User: What is the target, and where does the binder sit on it?

Reply: It is a Crp/Fnr family transcriptional regulator from Sphingobacterium, possibly just one domain. The site is a largely helical surface, with nonpolar and charged side chains, bordered by loops.

User: Here is the target sequence: MKREKILLTDYLDSIFPLWEKEVPKFMDYIEEIKLETDEPLPSQRGDIYFVSSGAIAKYHKKIPKRYITPGELIMIKFDSKPLFFRALEDSCILLIQRRDLYQLANNYPVTIQLYDQLLARQEQAADFRELVLEMPKAERLEMFRSKFSTIIPLINRTELASYLGVSREYLRRLF

And the starting design, a 76-residue minibinder: MLSREEKLEAVAEVLEEVFARDESDEDLGEVLARLISEGDMIFAAFEVADELRERGVDISKEETFLALKELARRAR

In silico complex, binder last:
Amino acid sequence: MKREKILLTDYLDSIFPLWEKEVPKFMDYIEEIKLETDEPLPSQRGDIYFVSSGAIAKYHKKIPKRYITPGELIMIKFDSKPLFFRALEDSCILLIQRRDLYQLANNYPVTIQLYDQLLARQEQAADFRELVLEMPKAERLEMFRSKFSTIIPLINRTELASYLGVSREYLRRLF
Amino acid sequence: MLSREEKLEAVAEVLEEVFARDESDEDLGEVLARLISEGDMIFAAFEVADELRERGVDISKEETFLALKELARRAR
Repeated sequence: MKREKILLTDYLDSIFPLWEKEVPKFMDYIEEIKLETDEPLPSQRGDIYFVSSGAIAKYHKKIPKRYITPGELIMIKFDSKPLFFRALEDSCILLIQRRDLYQLANNYPVTIQLYDQLLARQEQAADFRELVLEMPKAERLEMFRSKFSTIIPLINRTELASYLGVSREYLRRLF
Repeated sequence: MLSREEKLEAVAEVLEEVFARDESDEDLGEVLARLISEGDMIFAAFEVADELRERGVDISKEETFLALKELARRAR
């Protein structure tokens, strides 16, 4: 098994322990995407992306909304608003295309249950920024560090201030 | 409550209401063929299941997907 797929296998084991038996060809459809620093992720609706290495930033109207690190998913919903994804460093992304998800579901209908659980897990992960913004401003950087210490050097101060909902000058004082 | 055939009929009705294009007279088979070719059958199953639940129909997303497959088979 390739090193890049170990985290995905662990992820699937945690949410759907019998996935290998129930959807035996799932890994056959996985493609690799390599992104260089600052390269956009060419995202399409219905596709599933998994970060095996590196880090990805999600933006809406130039405001960072989510950071995705190894072991996490990106799912592009059918009716998504335009979103922008950028690699913060050289990254390896695993992809399964929506056409291949359909083939899997056609052969193994339990794939629909797996897909539904993947959506639920992504919705949980998407809540972190909201929790940070509910905190007092003085505590936000440390909360961010508790989850994202390794990517802080990759994020410019203007972007991080925008994520944390503080001014750039205020952020400078928290460092 | 609803038999298998009644669930199929409910799925077909909602699918046409939600996914038929306004500017065309697509029949059910044409809607299904288009959804298959565009890779949108899973999305359709999720949207139709949600709408049916709003209407009080006890149907899962997996049941809805299987219903869409059966409708596509019958339309061939």

How do they meet?

Reply: The binder's second, third and fourth helices lie against the target's helical stretch from Arg98 to Leu119 and its loop residues Arg45 and Phe78. All the structures and binding outcomes we discuss come from computation, not measurement. Each round alters the incumbent, the best design so far, and is judged against it.

User: The first round makes Lys61→Gln and Leu66→Tyr in the fourth helix. Lys61 forms a salt bridge with the target's Asp116, and Leu66 rests against its Pro109. What happens?

Reply: The variant is expected to be a much weaker binder, and its placement on the target is uncertain. Glutamine gives up the charge pairing and tyrosine may crowd Pro109, but either could be responsible.

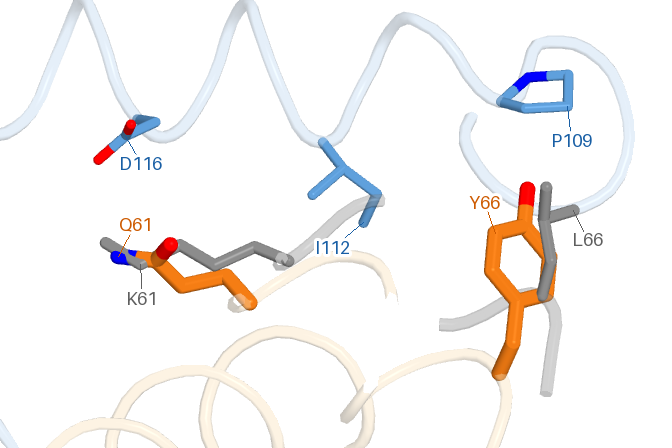
Lys61→Gln and Leu66→Tyr near Pro109, Ile112 and Asp116, with old side chains gray, new ones orange and target residues blue. Each close-up shows one of several predicted models, with close polar atoms joined by dashes; the description keeps to bonds found in a majority of the models.

User: What about Ile36→Val and Glu38→Gln in the second helix? Ile36 contacts the target's Tyr102, and Glu38's backbone hydrogen-bonds to its Arg98.

Reply: Predicted binding is essentially unchanged, so the incumbent stays. The shorter Val36 only grazes Tyr102, while Gln38 keeps the hydrogen bond, as any side chain might when the backbone makes it.

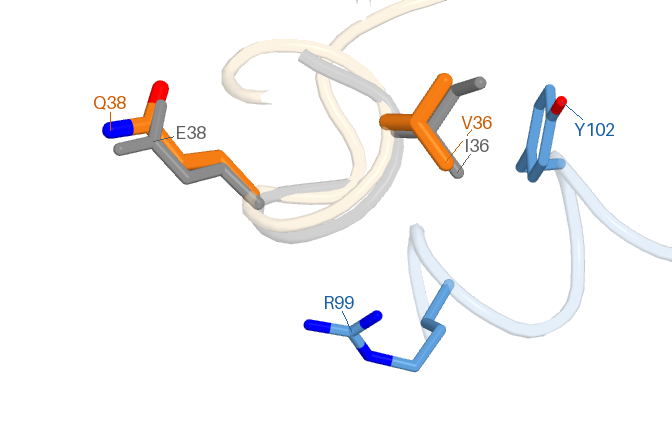
Ile36→Val and Glu38→Gln beside the target's Arg99 and Tyr102.

User: Next come Phe65→Ala and Lys69→Glu. Phe65 nestles among the target's Tyr102, Ala105, Asn106 and Ile112, and Lys69 hydrogen-bonds to Asn106.

Reply: A far weaker binder is expected, with no reliable docking arrangement. Removing the ring probably leaves a hollow in the interface, though this round cannot separate that from the charge reversal.

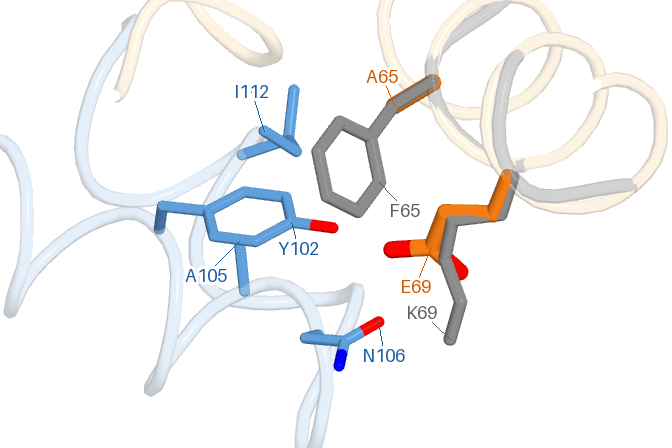
Phe65→Ala and Lys69→Glu laid onto the earlier design's pose, near Tyr102, Ala105, Asn106 and Ile112.

User: And Glu62→Val alone? This fourth-helix glutamate lies along the target's Pro109 and Ile112 and hydrogen-bonds to its Gln113.

Reply: That is expected to make a much weaker binder, which cannot be placed with confidence. Glutamate seems to do double duty, with a nonpolar stem and a polar tip. Valine is shorter, lacks that tip and suits helices less well.

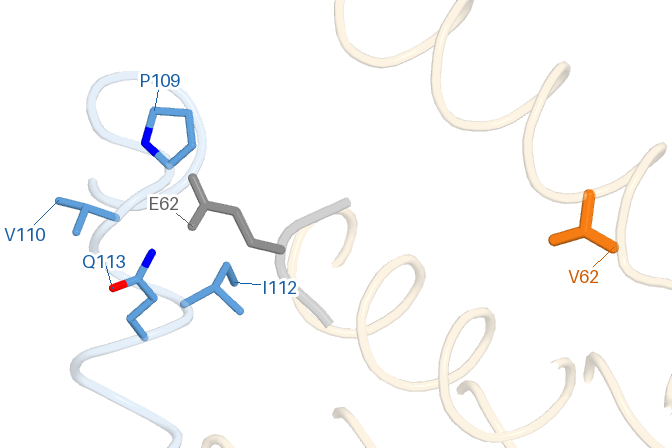
Glu62→Val laid onto the earlier design's pose, near Pro109, Val110, Ile112 and Gln113.

User: In the third helix, Asp40→Val comes with Phe46→Tyr. Asp40 forms salt bridges with the target's Arg45 and Arg98 and touches its Phe78. Phe46 meets the target's Ile112, Tyr115, Asp116 and Leu119.

Reply: This pair is expected to give a weaker binder. Val40 touches Phe78 and Arg98 but cannot pair with their region's positive charge. Tyr46 gains hydrogen bonds to Asp116 and loses Ile112, while the binder's Phe43 picks up the target's Arg98 and Tyr115. The gains apparently fail to repay the losses, though neither substitution is isolated.

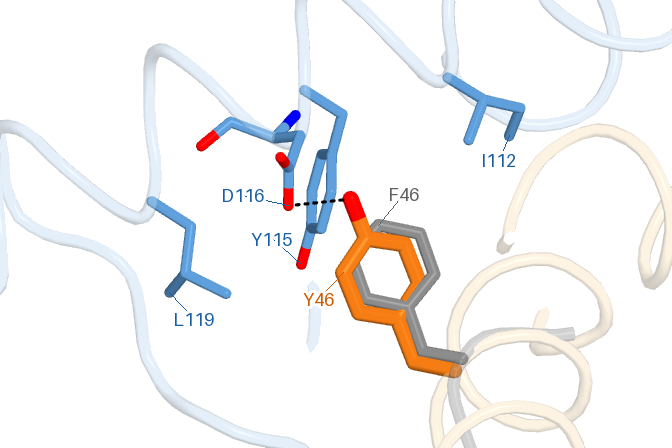
Phe46→Tyr among the target's Ile112, Tyr115, Asp116 and Leu119.

User: How about Ile42→Phe with Glu62→Leu? Ile42, in the third helix, fits among the target's Leu101, Ala105, Ile112 and Tyr115, and Glu62 still reaches Gln113.

Reply: The expectation is a much weaker binder, without a trustworthy bound position. The ring may be too bulky, and leucine, like valine, cannot hydrogen-bond to Gln113. Either might be enough.

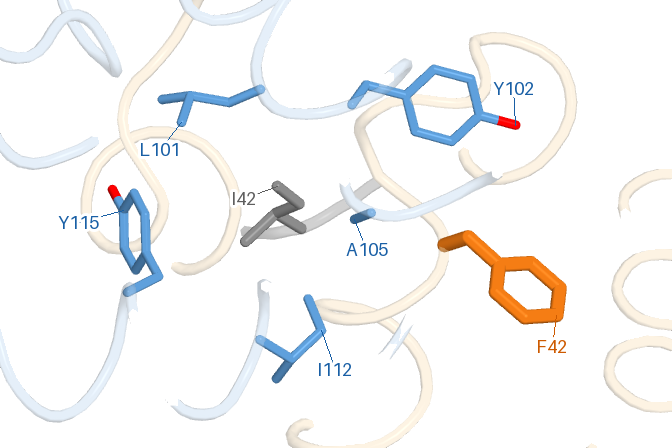
Ile42→Phe laid onto the earlier design's pose, near Leu101, Tyr102, Ala105, Ile112 and Tyr115.

User: Then Ala20→Ser and Gly39→Ala, both in loops. Ala20 has no lasting contact with the target, and Gly39 just brushes its Arg98.

Reply: This design is expected to be a stronger binder and becomes the incumbent, carrying both substitutions. Ala39 lies against the target's Arg98 and Arg99, and its backbone hydrogen-bonds to Arg98. Alanine adds a little surface and may steady the loop. Ser20 makes no regular contact, so Ala39 is the likelier cause, although they arrive together.

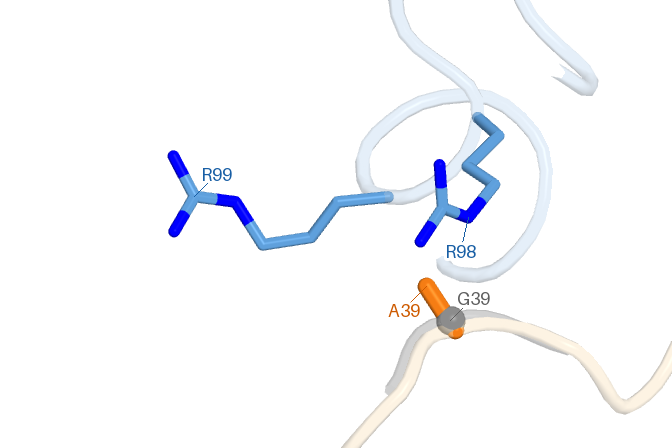
Gly39→Ala beside the target's Arg98 and Arg99.

User: Now Lys69→Glu by itself. The lysine leans on the target's Asn106 and hydrogen-bonds to its backbone.

Reply: Again a stronger binder is expected, and Glu69 joins the incumbent. It switches partners, touching and hydrogen-bonding to the target's Tyr102. A carboxylate is a good acceptor for a tyrosine hydroxyl, which may explain the gain. This also points to Phe65→Ala as the trouble in the earlier pair, though the background differs slightly.

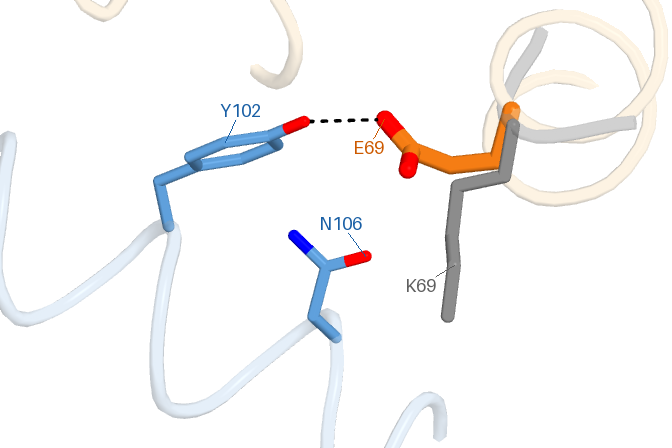
Lys69→Glu near the target's Tyr102 and Asn106.

User: What of Ile36→Leu and Ala39→Pro? Ile36 touches the target's Tyr102, and Ala39 has its contacts with Arg98 and Arg99.

Reply: Together they are expected to yield a far weaker binder, and no dependable complex emerges. Proline restricts the backbone and could distort the loop facing Arg98. Position 36 tolerates valine, which makes proline the main suspect without clearing leucine.

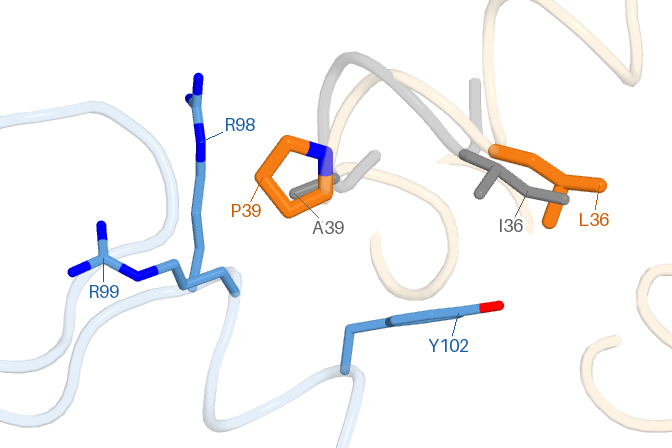
Ile36→Leu and Ala39→Pro near the target's Arg98, Arg99 and Tyr102.

User: Phe65→Tyr adds a hydroxyl to the ring sitting among the target's Tyr102, Ala105, Asn106 and Ile112. How does it fare?

Reply: It is expected to be a much weaker binder, and where it would sit is unclear. The hydroxyl probably lacks room or a polar partner. Alongside the alanine variant, this suggests a snug site suited to phenylalanine.

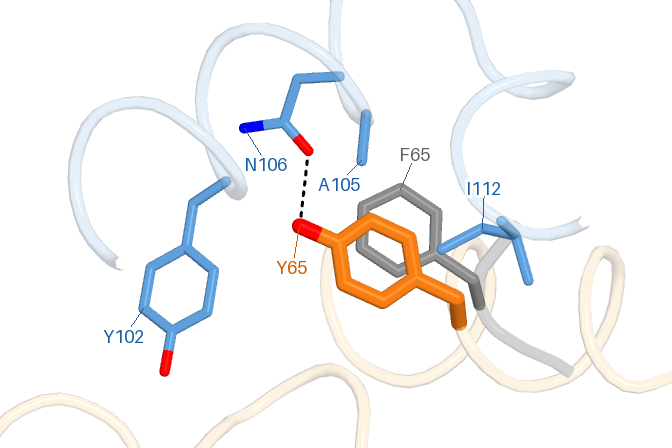
Phe65→Tyr among the target's Tyr102, Ala105, Asn106 and Ile112.

User: Next are Met41→Ile and Ile42→Phe. Met41 touches the target's Tyr102, and Ile42 its Leu101, Ile112 and Tyr115.

Reply: The result is expected to be a far weaker binder. Ile41 keeps Tyr102, while Phe42 leaves Leu101 and reaches Tyr102 and Ala105. The binder's Phe43 gains contacts, but its Ala39 loses the hydrogen bond to Arg98, its Phe46 loses Leu119 and its Glu62 loses Ile112. Its Glu47 also nears the target's like-charged Asp79. The larger ring may be shifting the whole binder, though Ile41 could contribute.

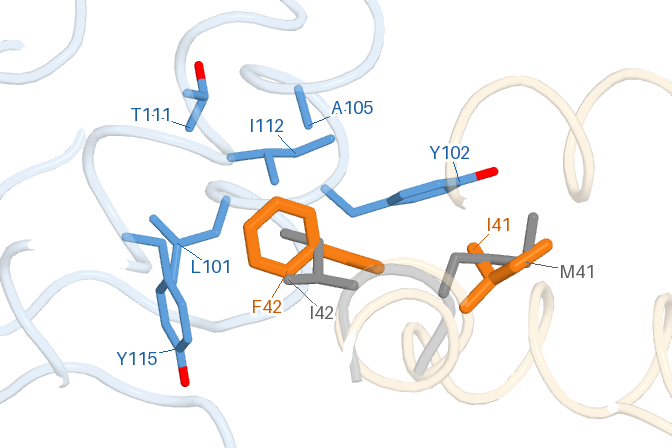
Met41→Ile and Ile42→Phe near the target's Leu101, Tyr102, Ala105, Ile112 and Tyr115.

User: Glu62→Val returns on the current incumbent, where the glutamate still contacts the target's Pro109, Ile112 and Gln113.

Reply: Once more, a much weaker binder is expected, with no convincing placement. The gains elsewhere apparently cannot replace glutamate's reach and hydrogen bond.

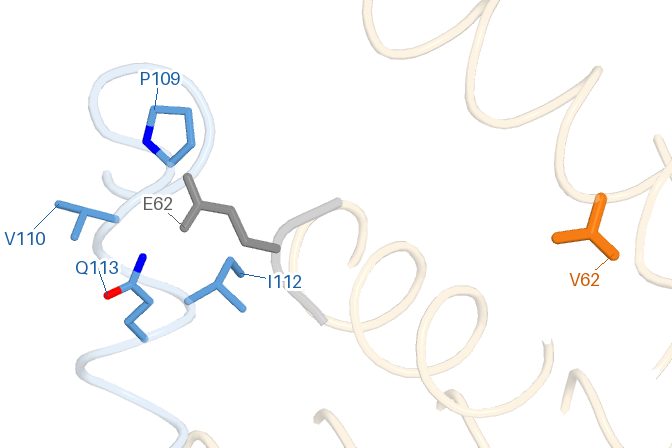
Glu62→Val laid onto the earlier design's pose, beside Pro109, Val110, Ile112 and Gln113.

User: And Phe46→Ala with Leu66→Ile? Phe46 covers the target's Ile112, Tyr115, Asp116 and Leu119, and Leu66 meets its Pro109.

Reply: This variant is expected to be a far weaker binder. Ala46 has no lasting target contact and Ile66 only skims Pro109. The binder's Ile42 gains Tyr102, but its Ala39 loses the Arg98 hydrogen bond and its Glu62 loses Ile112. The missing ring is plausibly the larger cost, though the two are not separated.

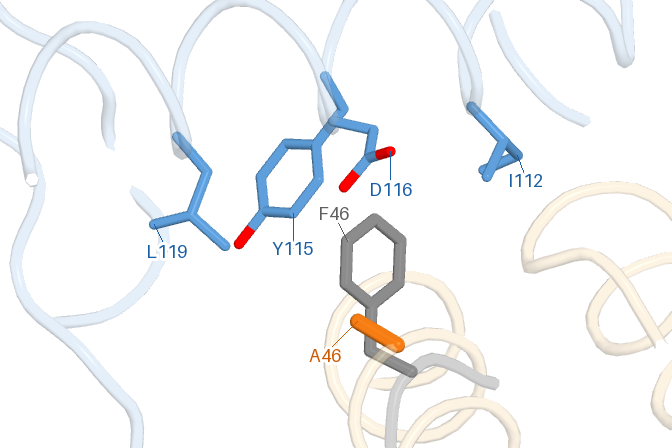
Phe46→Ala near the target's Ile112, Tyr115, Asp116 and Leu119.

User: What does Ser37→Gln do? This second-helix serine makes only glancing contact with the target's Arg99.

Reply: It is expected to be neither a stronger nor a weaker binder, so serine stays. Gln37 finds no steady partner, suggesting that this position contributes little.

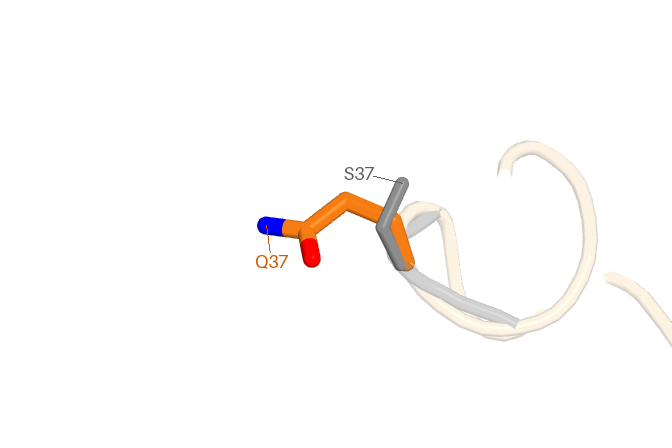
Ser37→Gln, with no target residue close enough to be drawn.

User: Then Phe43→Leu and Asp58→Ser. In the incumbent, Phe43 of the third helix touches the target's Arg45 and Gly46, while Asp58, in a loop, has no regular target contact.

Reply: A stronger binder is expected, and both substitutions enter the incumbent. Leu43 keeps those contacts and adds the target's Lys77 and Phe78. The binder's Glu38 gains a salt bridge with Arg45 and its Glu47 meets Phe78, although its Phe65 loses Asn106. The smaller leucine may let the binder settle against the target's loops. Ser58 has no steady contact, but an indirect effect remains possible.

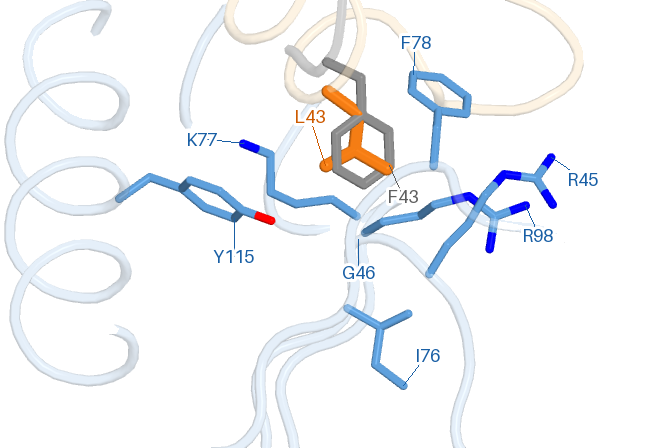
Phe43→Leu near the target's Arg45, Gly46, Lys77 and Phe78.

User: What about Ile42→Tyr? The isoleucine sits among the target's Leu101, Ala105, Ile112 and Tyr115.

Reply: That is expected to be a weaker binder. Tyr42 hydrogen-bonds to the backbone of the target's Gly46 and reaches Arg98 and Tyr102, but leaves Ala105 and Ile112. Despite new contacts nearby, the binder's Phe19 loses Phe78, its Glu38 loses the Arg45 salt bridge and its Ala39 loses the Arg98 hydrogen bond. As with phenylalanine, a ring here seems to displace its neighbours.

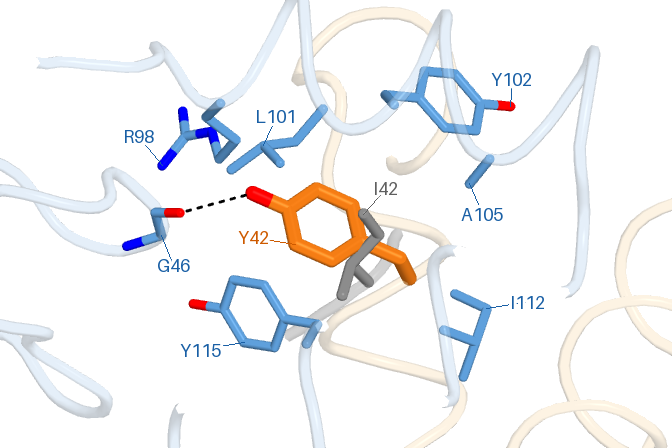
Ile42→Tyr near the target's Gly46, Arg98, Leu101, Tyr102 and Tyr115.

User: Which design is best overall?

Reply: The one carrying Ala20→Ser, Gly39→Ala, Phe43→Leu, Asp58→Ser and Lys69→Glu. It is expected to be a much stronger binder than the start, and its interface is predicted with confidence.

Its sequence is: MLSREEKLEAVAEVLEEVFSRDESDEDLGEVLARLISEADMILAAFEVADELRERGVSISKEETFLALEELARRAR

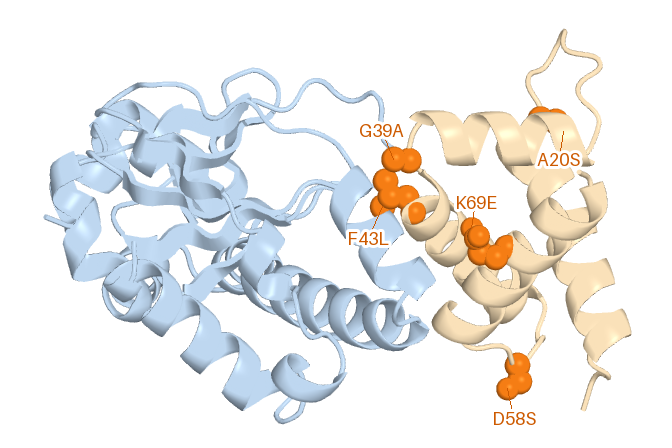
The whole final complex, with the target pale blue, the binder pale orange and side chains that differ from the start as orange spheres.

User: So what does this target want from a binder?

Reply: The predictions favor a closely fitted nonpolar core: the binder's Ile42, Phe46 and Phe65 against the target's Leu101, Tyr102, Ala105, Ile112, Tyr115 and Leu119. Around it they favor acidic side chains, with Glu62 reaching the target's Gln113, Glu69 its Tyr102, and Glu38 and Asp40 its Arg45 and Arg98 region. A small Ala39 suits the target's Arg98, Leu43 suits its loops, and Lys61 and Leu66 are worth keeping against its Asp116 and Pro109.

They disfavor aromatic rings at binder position 42, tyrosine or alanine at 65, and nonpolar replacements at 62. Proline at 39, alanine at 46 and loss of the charge at 40 or 61 also look risky, though that evidence, like the support for Ala39, Leu43 and Leu66, comes from paired substitutions.